Editing a minibinder against bacterial aspartate ammonia-lyase

The target was bacterial aspartate ammonia-lyase, with this sequence: MKSIKSKPIRLTAGLCGVAGEYFVAAELSRRGYVASITLRNTRGIDIIASNADATKSVGIQVKTSQGNRKDWILNQKIENDMASNLFFVFVSIDGLCAPEYYIAPRKEVAQYAKGNHSHWLNTPGRNGQQHQDTPMRKFADPNNKYFDRWDLLGL

The starting design was a 69-residue minibinder: MTPVERAAAFIRDGDDLEEVKRVIREYAEKINRGELSPKEALLLYNAVIERQDADLRDVMMESLSPRQN

Here is the predicted structure of the unmutated complex.
Amino acid sequence: MKSIKSKPIRLTAGLCGVAGEYFVAAELSRRGYVASITLRNTRGIDIIASNADATKSVGIQVKTSQGNRKDWILNQKIENDMASNLFFVFVSIDGLCAPEYYIAPRKEVAQYAKGNHSHWLNTPGRNGQQHQDTPMRKFADPNNKYFDRWDLLGL
Amino acid sequence: MTPVERAAAFIRDGDDLEEVKRVIREYAEKINRGELSPKEALLLYNAVIERQDADLRDVMMESLSPRQN
Repeated sequence: MKSIKSKPIRLTAGLCGVAGEYFVAAELSRRGYVASITLRNTRGIDIIASNADATKSVGIQVKTSQGNRKDWILNQKIENDMASNLFFVFVSIDGLCAPEYYIAPRKEVAQYAKGNHSHWLNTPGRNGQQHQDTPMRKFADPNNKYFDRWDLLGL
Repeated sequence: MTPVERAAAFIRDGDDLEEVKRVIREYAEKINRGELSPKEALLLYNAVIERQDADLRDVMMESLSPRQN
């Protein structure tokens, strides 16, 4: 009888984040891009990536979830910088299975997160109480608009 | 460290997920009751954000949206 795998070993926050960054850097490298993980996380940029000729570059923020979750928590601060060369790569880890990747322009992620948060604020709780505002935001891609969309980086 | 700072650190790094969930619920209720300053609440929100654990985020969001008994 085969065991059902429902919950792999849960990674610490530090290991989960490091795993996600290394996975993204490896994916970029095997696709022929130059990828460098930043030592100082300025503006939340985790990876700087360029094409082989170094004529185009992008900044990438990596967010990693585990346990087969396909949603990611964000900070309200992501709404403050809309530069066109900034992207998120969202990583979904499920134990030792191959990770899944969602690539989205920062501007589009910010628009989604803001709309999702506004809806939550405007939907009263079960006993009619107003929600207290928070800096927490969420991204999800249920329609797989951004699944494996490495082409969106424009490198 | 203050009790809130210790709670935030435990939320970020704690290994016992059931205890982390309990601490999240405890401090979310303090937020609901107005017992924490905005700066203190921000420490807790940021700890949950930094943890990047969707199950723990769900516990926080559920606890901040009171239910009818």

All structures and binding outcomes described here were predicted by computation, with no experimental measurements behind them.

The first step changed K to A at position 30, in the binder's second helix. Predicted binding stayed about the same. Neither the lysine nor the alanine made steady contact with the target, so removing the long, charged side chain apparently cost the interface nothing. The starting sequence remained the working design, on which further edits were made.

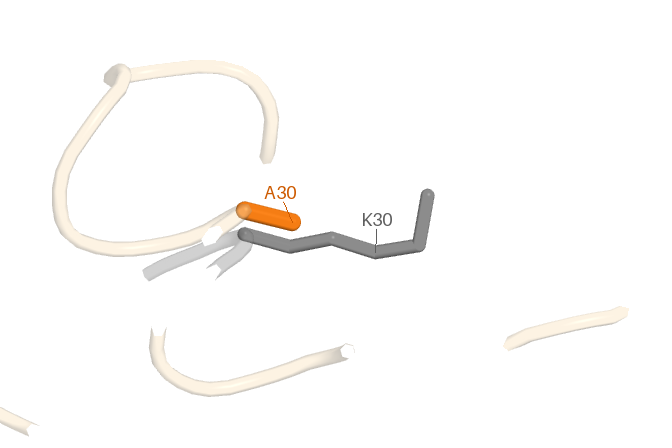
K to A at binder position 30, with the old side chain gray and the new one orange; target residues, blue in the close-ups, are too distant to appear here. Here and below, any dashes link polar atoms that lie close in one sampled model; only those that persist from model to model count as bonds in the text.

Next came Y to G at position 45, in the third helix, and the modelled interaction became much weaker. The tyrosine had rested against T134 and P135 in a target loop, but with glycine the binder could not be placed reliably on the target. Glycine both removes the aromatic surface and tends to destabilize a helix, and either effect could explain the loss. Y45 was retained.

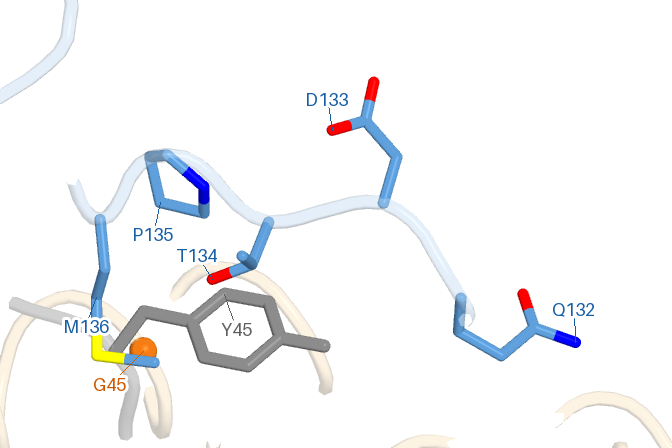
Y to G at binder position 45, beside target residues Q132 through M136.

Changing D to Y at position 58, in the fourth helix, was expected to reduce affinity sharply. The aspartate had formed a salt bridge with target R69, whereas the variant had no dependable binding geometry. A bulky, neutral ring cannot replace that pairing of opposite charges, which probably accounted for the result. The edit was discarded.

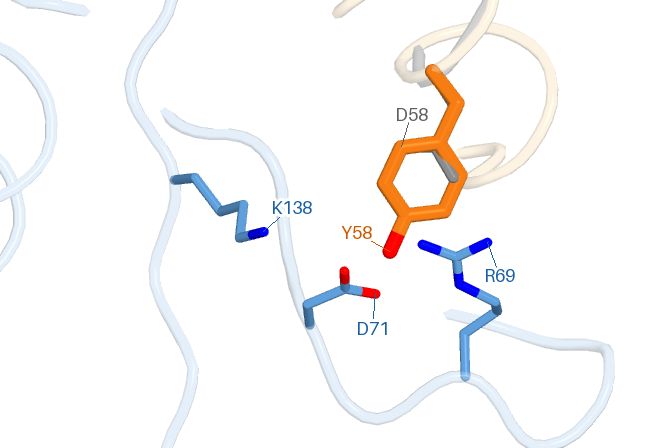
D to Y at binder position 58, laid onto the earlier pose with target R69, D71 and K138.

The following step replaced P with K at position 38, in the third helix, and left predicted affinity essentially unchanged. Neither residue engaged the target consistently, so the added positive charge seemed to have no partner across the interface. The working design kept its proline.

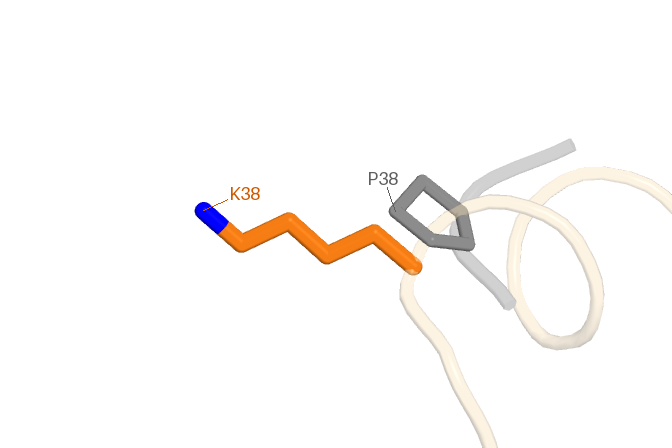
P to K at binder position 38, with no target residue near enough to be drawn.

With M to K at position 61, in the fourth helix, predicted binding was far weaker. The methionine had lain against target W120 and M136, and the lysine variant could not be positioned with confidence. The two side chains have similar reach, but lysine ends in a charge that is costly to remove from water. That charge was probably a poor match for this nonpolar patch, and M61 stayed.

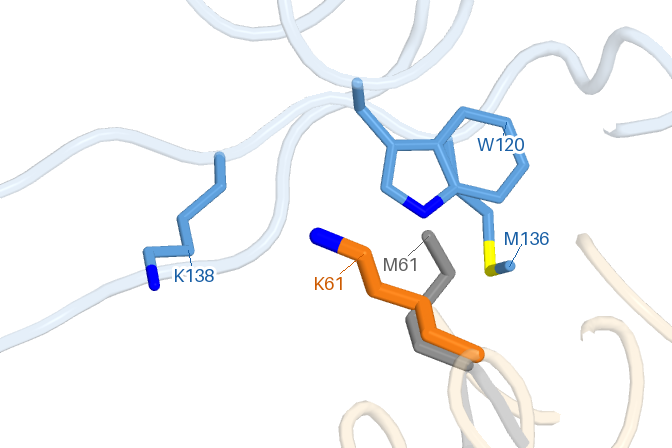
M to K at binder position 61, laid onto the earlier pose with target W120, M136 and K138.

An edit of S to T at position 65, in the loop after the fourth helix, made no appreciable difference to predicted binding. The serine had only grazed target H131, while the threonine rested against it and formed a hydrogen bond. The added contact did not explain the flat outcome, although a hydrogen bond near the surface may merely replace one to water. The edit was not carried forward.

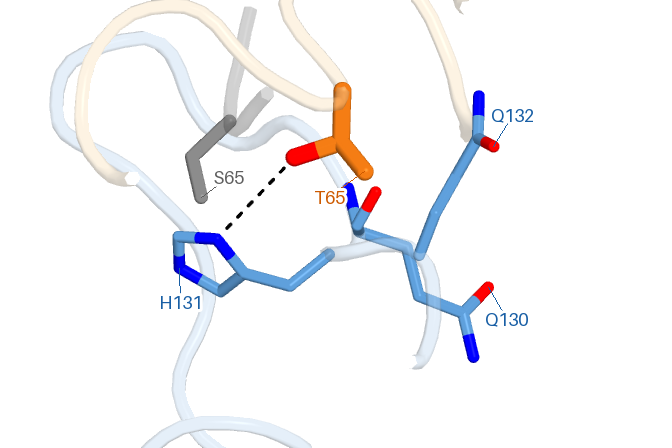
S to T at binder position 65, with the old binder laid onto the new pose near target Q130, H131 and Q132.

The next step changed D to I at position 55, in the fourth helix. The variant was far inferior by the score. D55 had made salt bridges to both R10 and R69 of the target, and without it no reliable bound arrangement emerged. Isoleucine offers neither a charge nor a side-chain hydrogen bond acceptor, so it presumably left the arginines poorly compensated. The aspartate was kept.

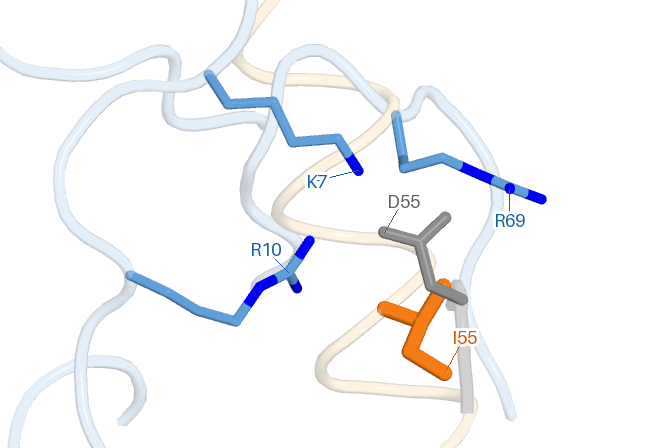
D to I at binder position 55, laid onto the earlier pose with target K7, R10 and R69.

When D was changed to L at position 15, in a binder loop, the modelled interaction became stronger. The aspartate had made no lasting target contact, but the leucine lay against target R10, whose side chain offers a nonpolar stretch as well as a charged tip. Nearby, binder R12 gained contact with target A13, while binder D13 met target T12 and formed a hydrogen bond to the backbone of target A13.

Other contacts were lost: binder L17 left target R10, binder D53 gave up its salt bridge to that arginine, and binder A54 parted from target R69. The benefit may therefore have come from the whole rearrangement as much as from the leucine's own contact. This variant became the working design.

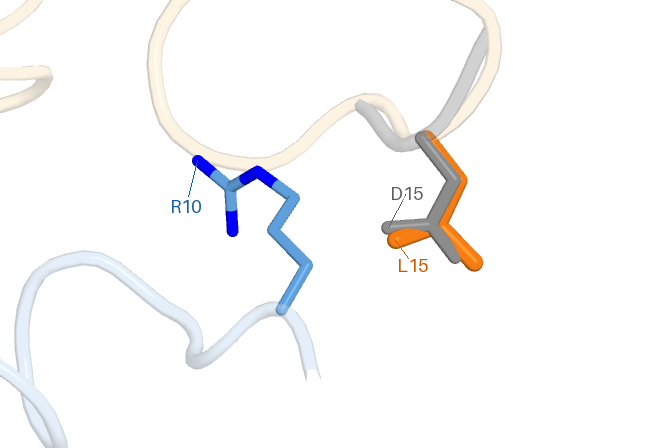
D to L at binder position 15, with the old binder laid onto the new pose beside target R10.

On that background, D to S at position 53, in the loop between the third and fourth helices, made predicted binding much weaker. In the working design, D53 now lay against target R69 and formed a salt bridge with it. The serine variant had no trustworthy placement, suggesting that a small polar group could not stand in for the negative charge. It was set aside.

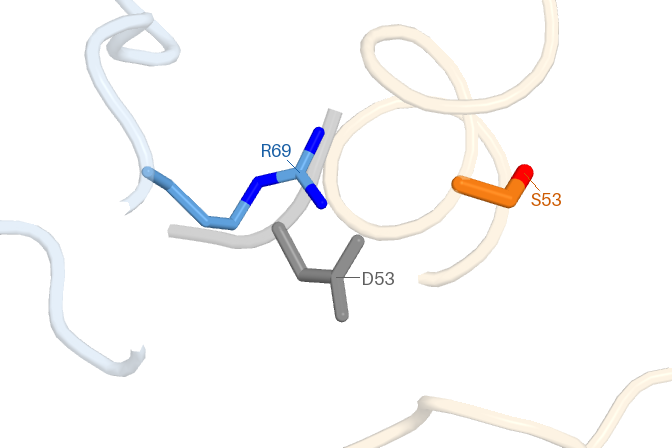
D to S at binder position 53, laid onto the earlier pose beside target R69.

Another step changed M to V at position 61, and the modelled interaction held about level. Methionine had touched target W120, T134 and M136, while the shorter valine reached only W120. Binder D58 also gained a salt bridge to target K138, which may have offset the lost contacts. Taken with the lysine result, this suggested that nonpolar character mattered more here than length. The working design retained methionine.

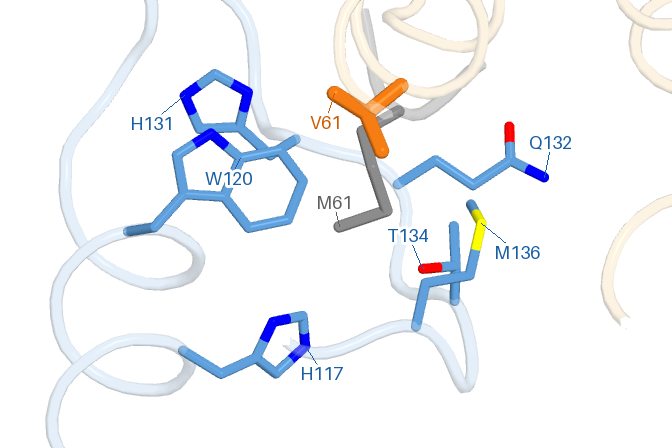
M to V at binder position 61, among target residues including W120, T134 and M136.

Replacing D with P at position 53 was expected to reduce affinity greatly. The edit removed the carboxylate that had paired with target R69, and the binder's position became uncertain. Proline may also have strained the loop, but since serine had fared similarly, the missing charge was the simpler common explanation. D53 was kept.

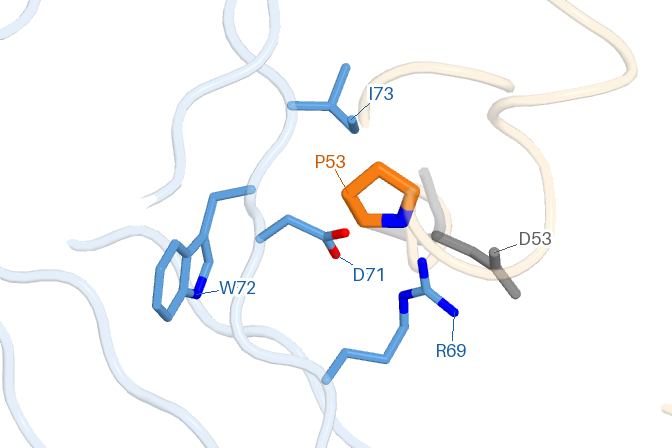
D to P at binder position 53, laid onto the earlier pose with target R69, D71, W72 and I73.

The next edit was L to I at position 42, in the third helix. Predicted binding was neither clearly stronger nor clearly weaker. Leucine had just brushed target P135, and isoleucine made no steady contact, so that marginal interaction appeared to contribute little. Leucine remained in the working design.

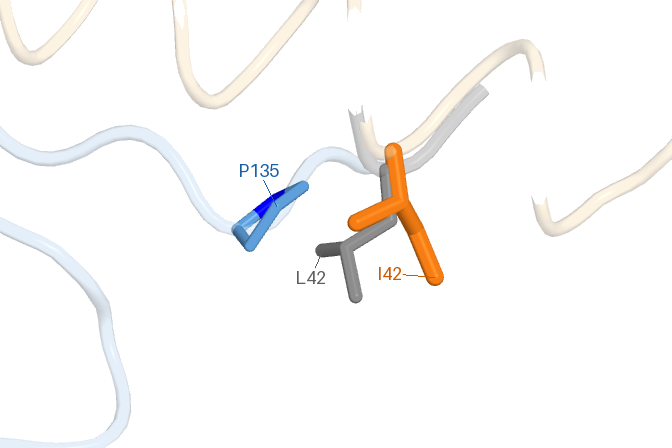
L to I at binder position 42, near target P135.

Changing R to Y at position 57, in the fourth helix, was expected to enhance affinity. The arginine had lain against target I73, M136 and K138, bringing its positive charge close to that of K138. Tyrosine touched the same residues with a neutral ring, plausibly relieving the repulsion while suiting the nonpolar surfaces of I73 and M136.

The binder also shifted on the target. Its L42 and I49 gained contact with target P135, and its D53 again paired with target R10, while binder R12 and D13 lost their contacts with the target's T12 and A13 segment. The effect of the shift could not be separated from that of the local chemistry. The working design now carried both L15 and Y57.

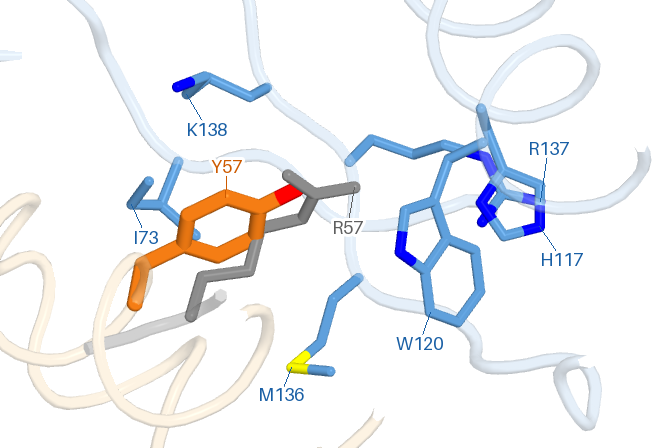
R to Y at binder position 57, among target residues including I73, M136 and K138.

D to S at position 53 was then tried in this new setting, where the modelled interaction became far weaker. The aspartate's partner was now target R10, and the serine variant again could not be placed with any certainty. An acidic residue thus seemed important here whichever arginine it faced. The edit was dropped.

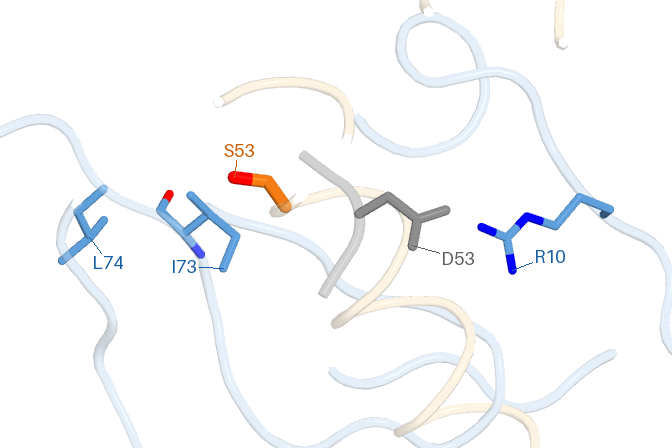
D to S at binder position 53, laid onto the earlier pose with target R10, I73 and L74.

With P to E at position 66, in the binder's terminal loop, predicted affinity was much as before. Proline had rested against target Q129. Glutamate instead formed a salt bridge with target R126, while binder R67 took over the Q129 contact. The exchange apparently brought no net benefit, and P66 stayed.

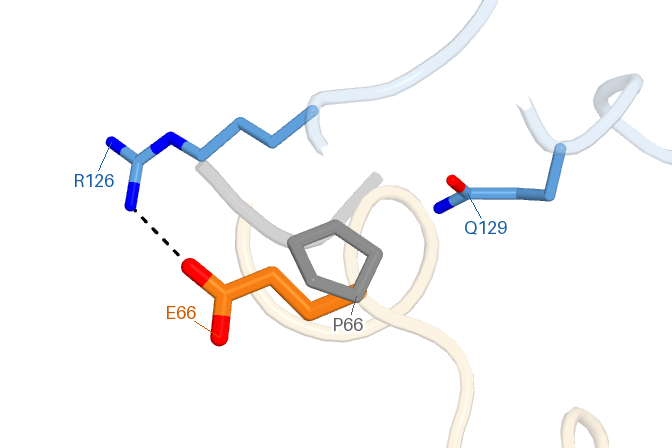
P to E at binder position 66, with target R126 and Q129.

An edit of Q to K at position 52, in the loop after the third helix, was inferior by the score. Glutamine had formed a hydrogen bond to the backbone of target I73, whereas lysine made no persistent contact. Losing that bond was the likely cause, though the setback was smaller than those at neighboring position 53. Q52 was retained.

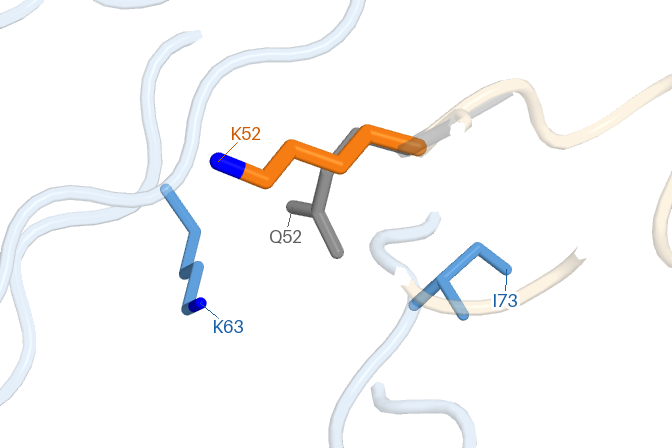
Q to K at binder position 52, with target K63 and I73.

The best design overall carried two edits, D to L at position 15 and R to Y at position 57. Its predicted binding was far stronger than that of the starting design, and its interface was modelled with confidence. Its sequence was: MTPVERAAAFIRDGLDLEEVKRVIREYAEKINRGELSPKEALLLYNAVIERQDADLYDVMMESLSPRQN

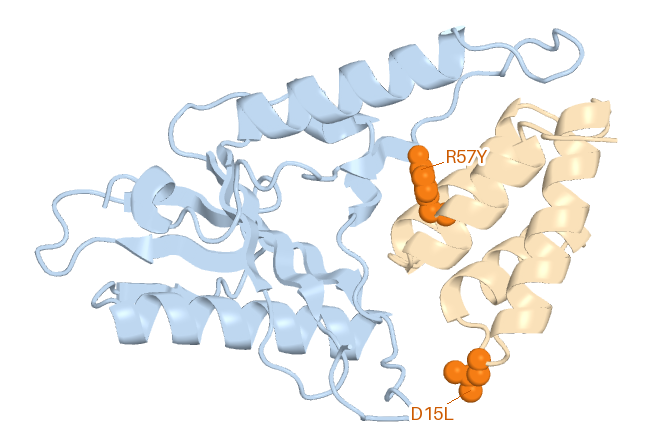
The whole final complex, with the target pale blue, the binder pale orange and the edited side chains L15 and Y57 as orange spheres.

Against this target, the predictions favored acidic side chains at binder positions 53, 55 and 58, facing target R10, R69 and, in the final model, K138. Every neutral replacement tried at those positions greatly weakened predicted binding. They also favored nonpolar coverage of the neighboring surface: tyrosine at position 45 against target T134, P135 and M136, a neutral aromatic ring at position 57 against target I73, M136 and K138, and methionine or valine at position 61 against target W120. Binder V48, I49 and M60 also touched target M136, but were never varied.

Glutamine was preferred at position 52, where it bonded to the target backbone. Leucine was preferred to aspartate at position 15, although it had no steady target contact in the final model, where binder L17 again met target R10. The edits at positions 30, 38, 42, 65 and 66 made little difference, even when they added a hydrogen bond or salt bridge. The changes to avoid, according to the predictions, were removing charge from the acidic cluster, stripping the side chain from position 45, and placing a positive charge at position 52, 57 or 61.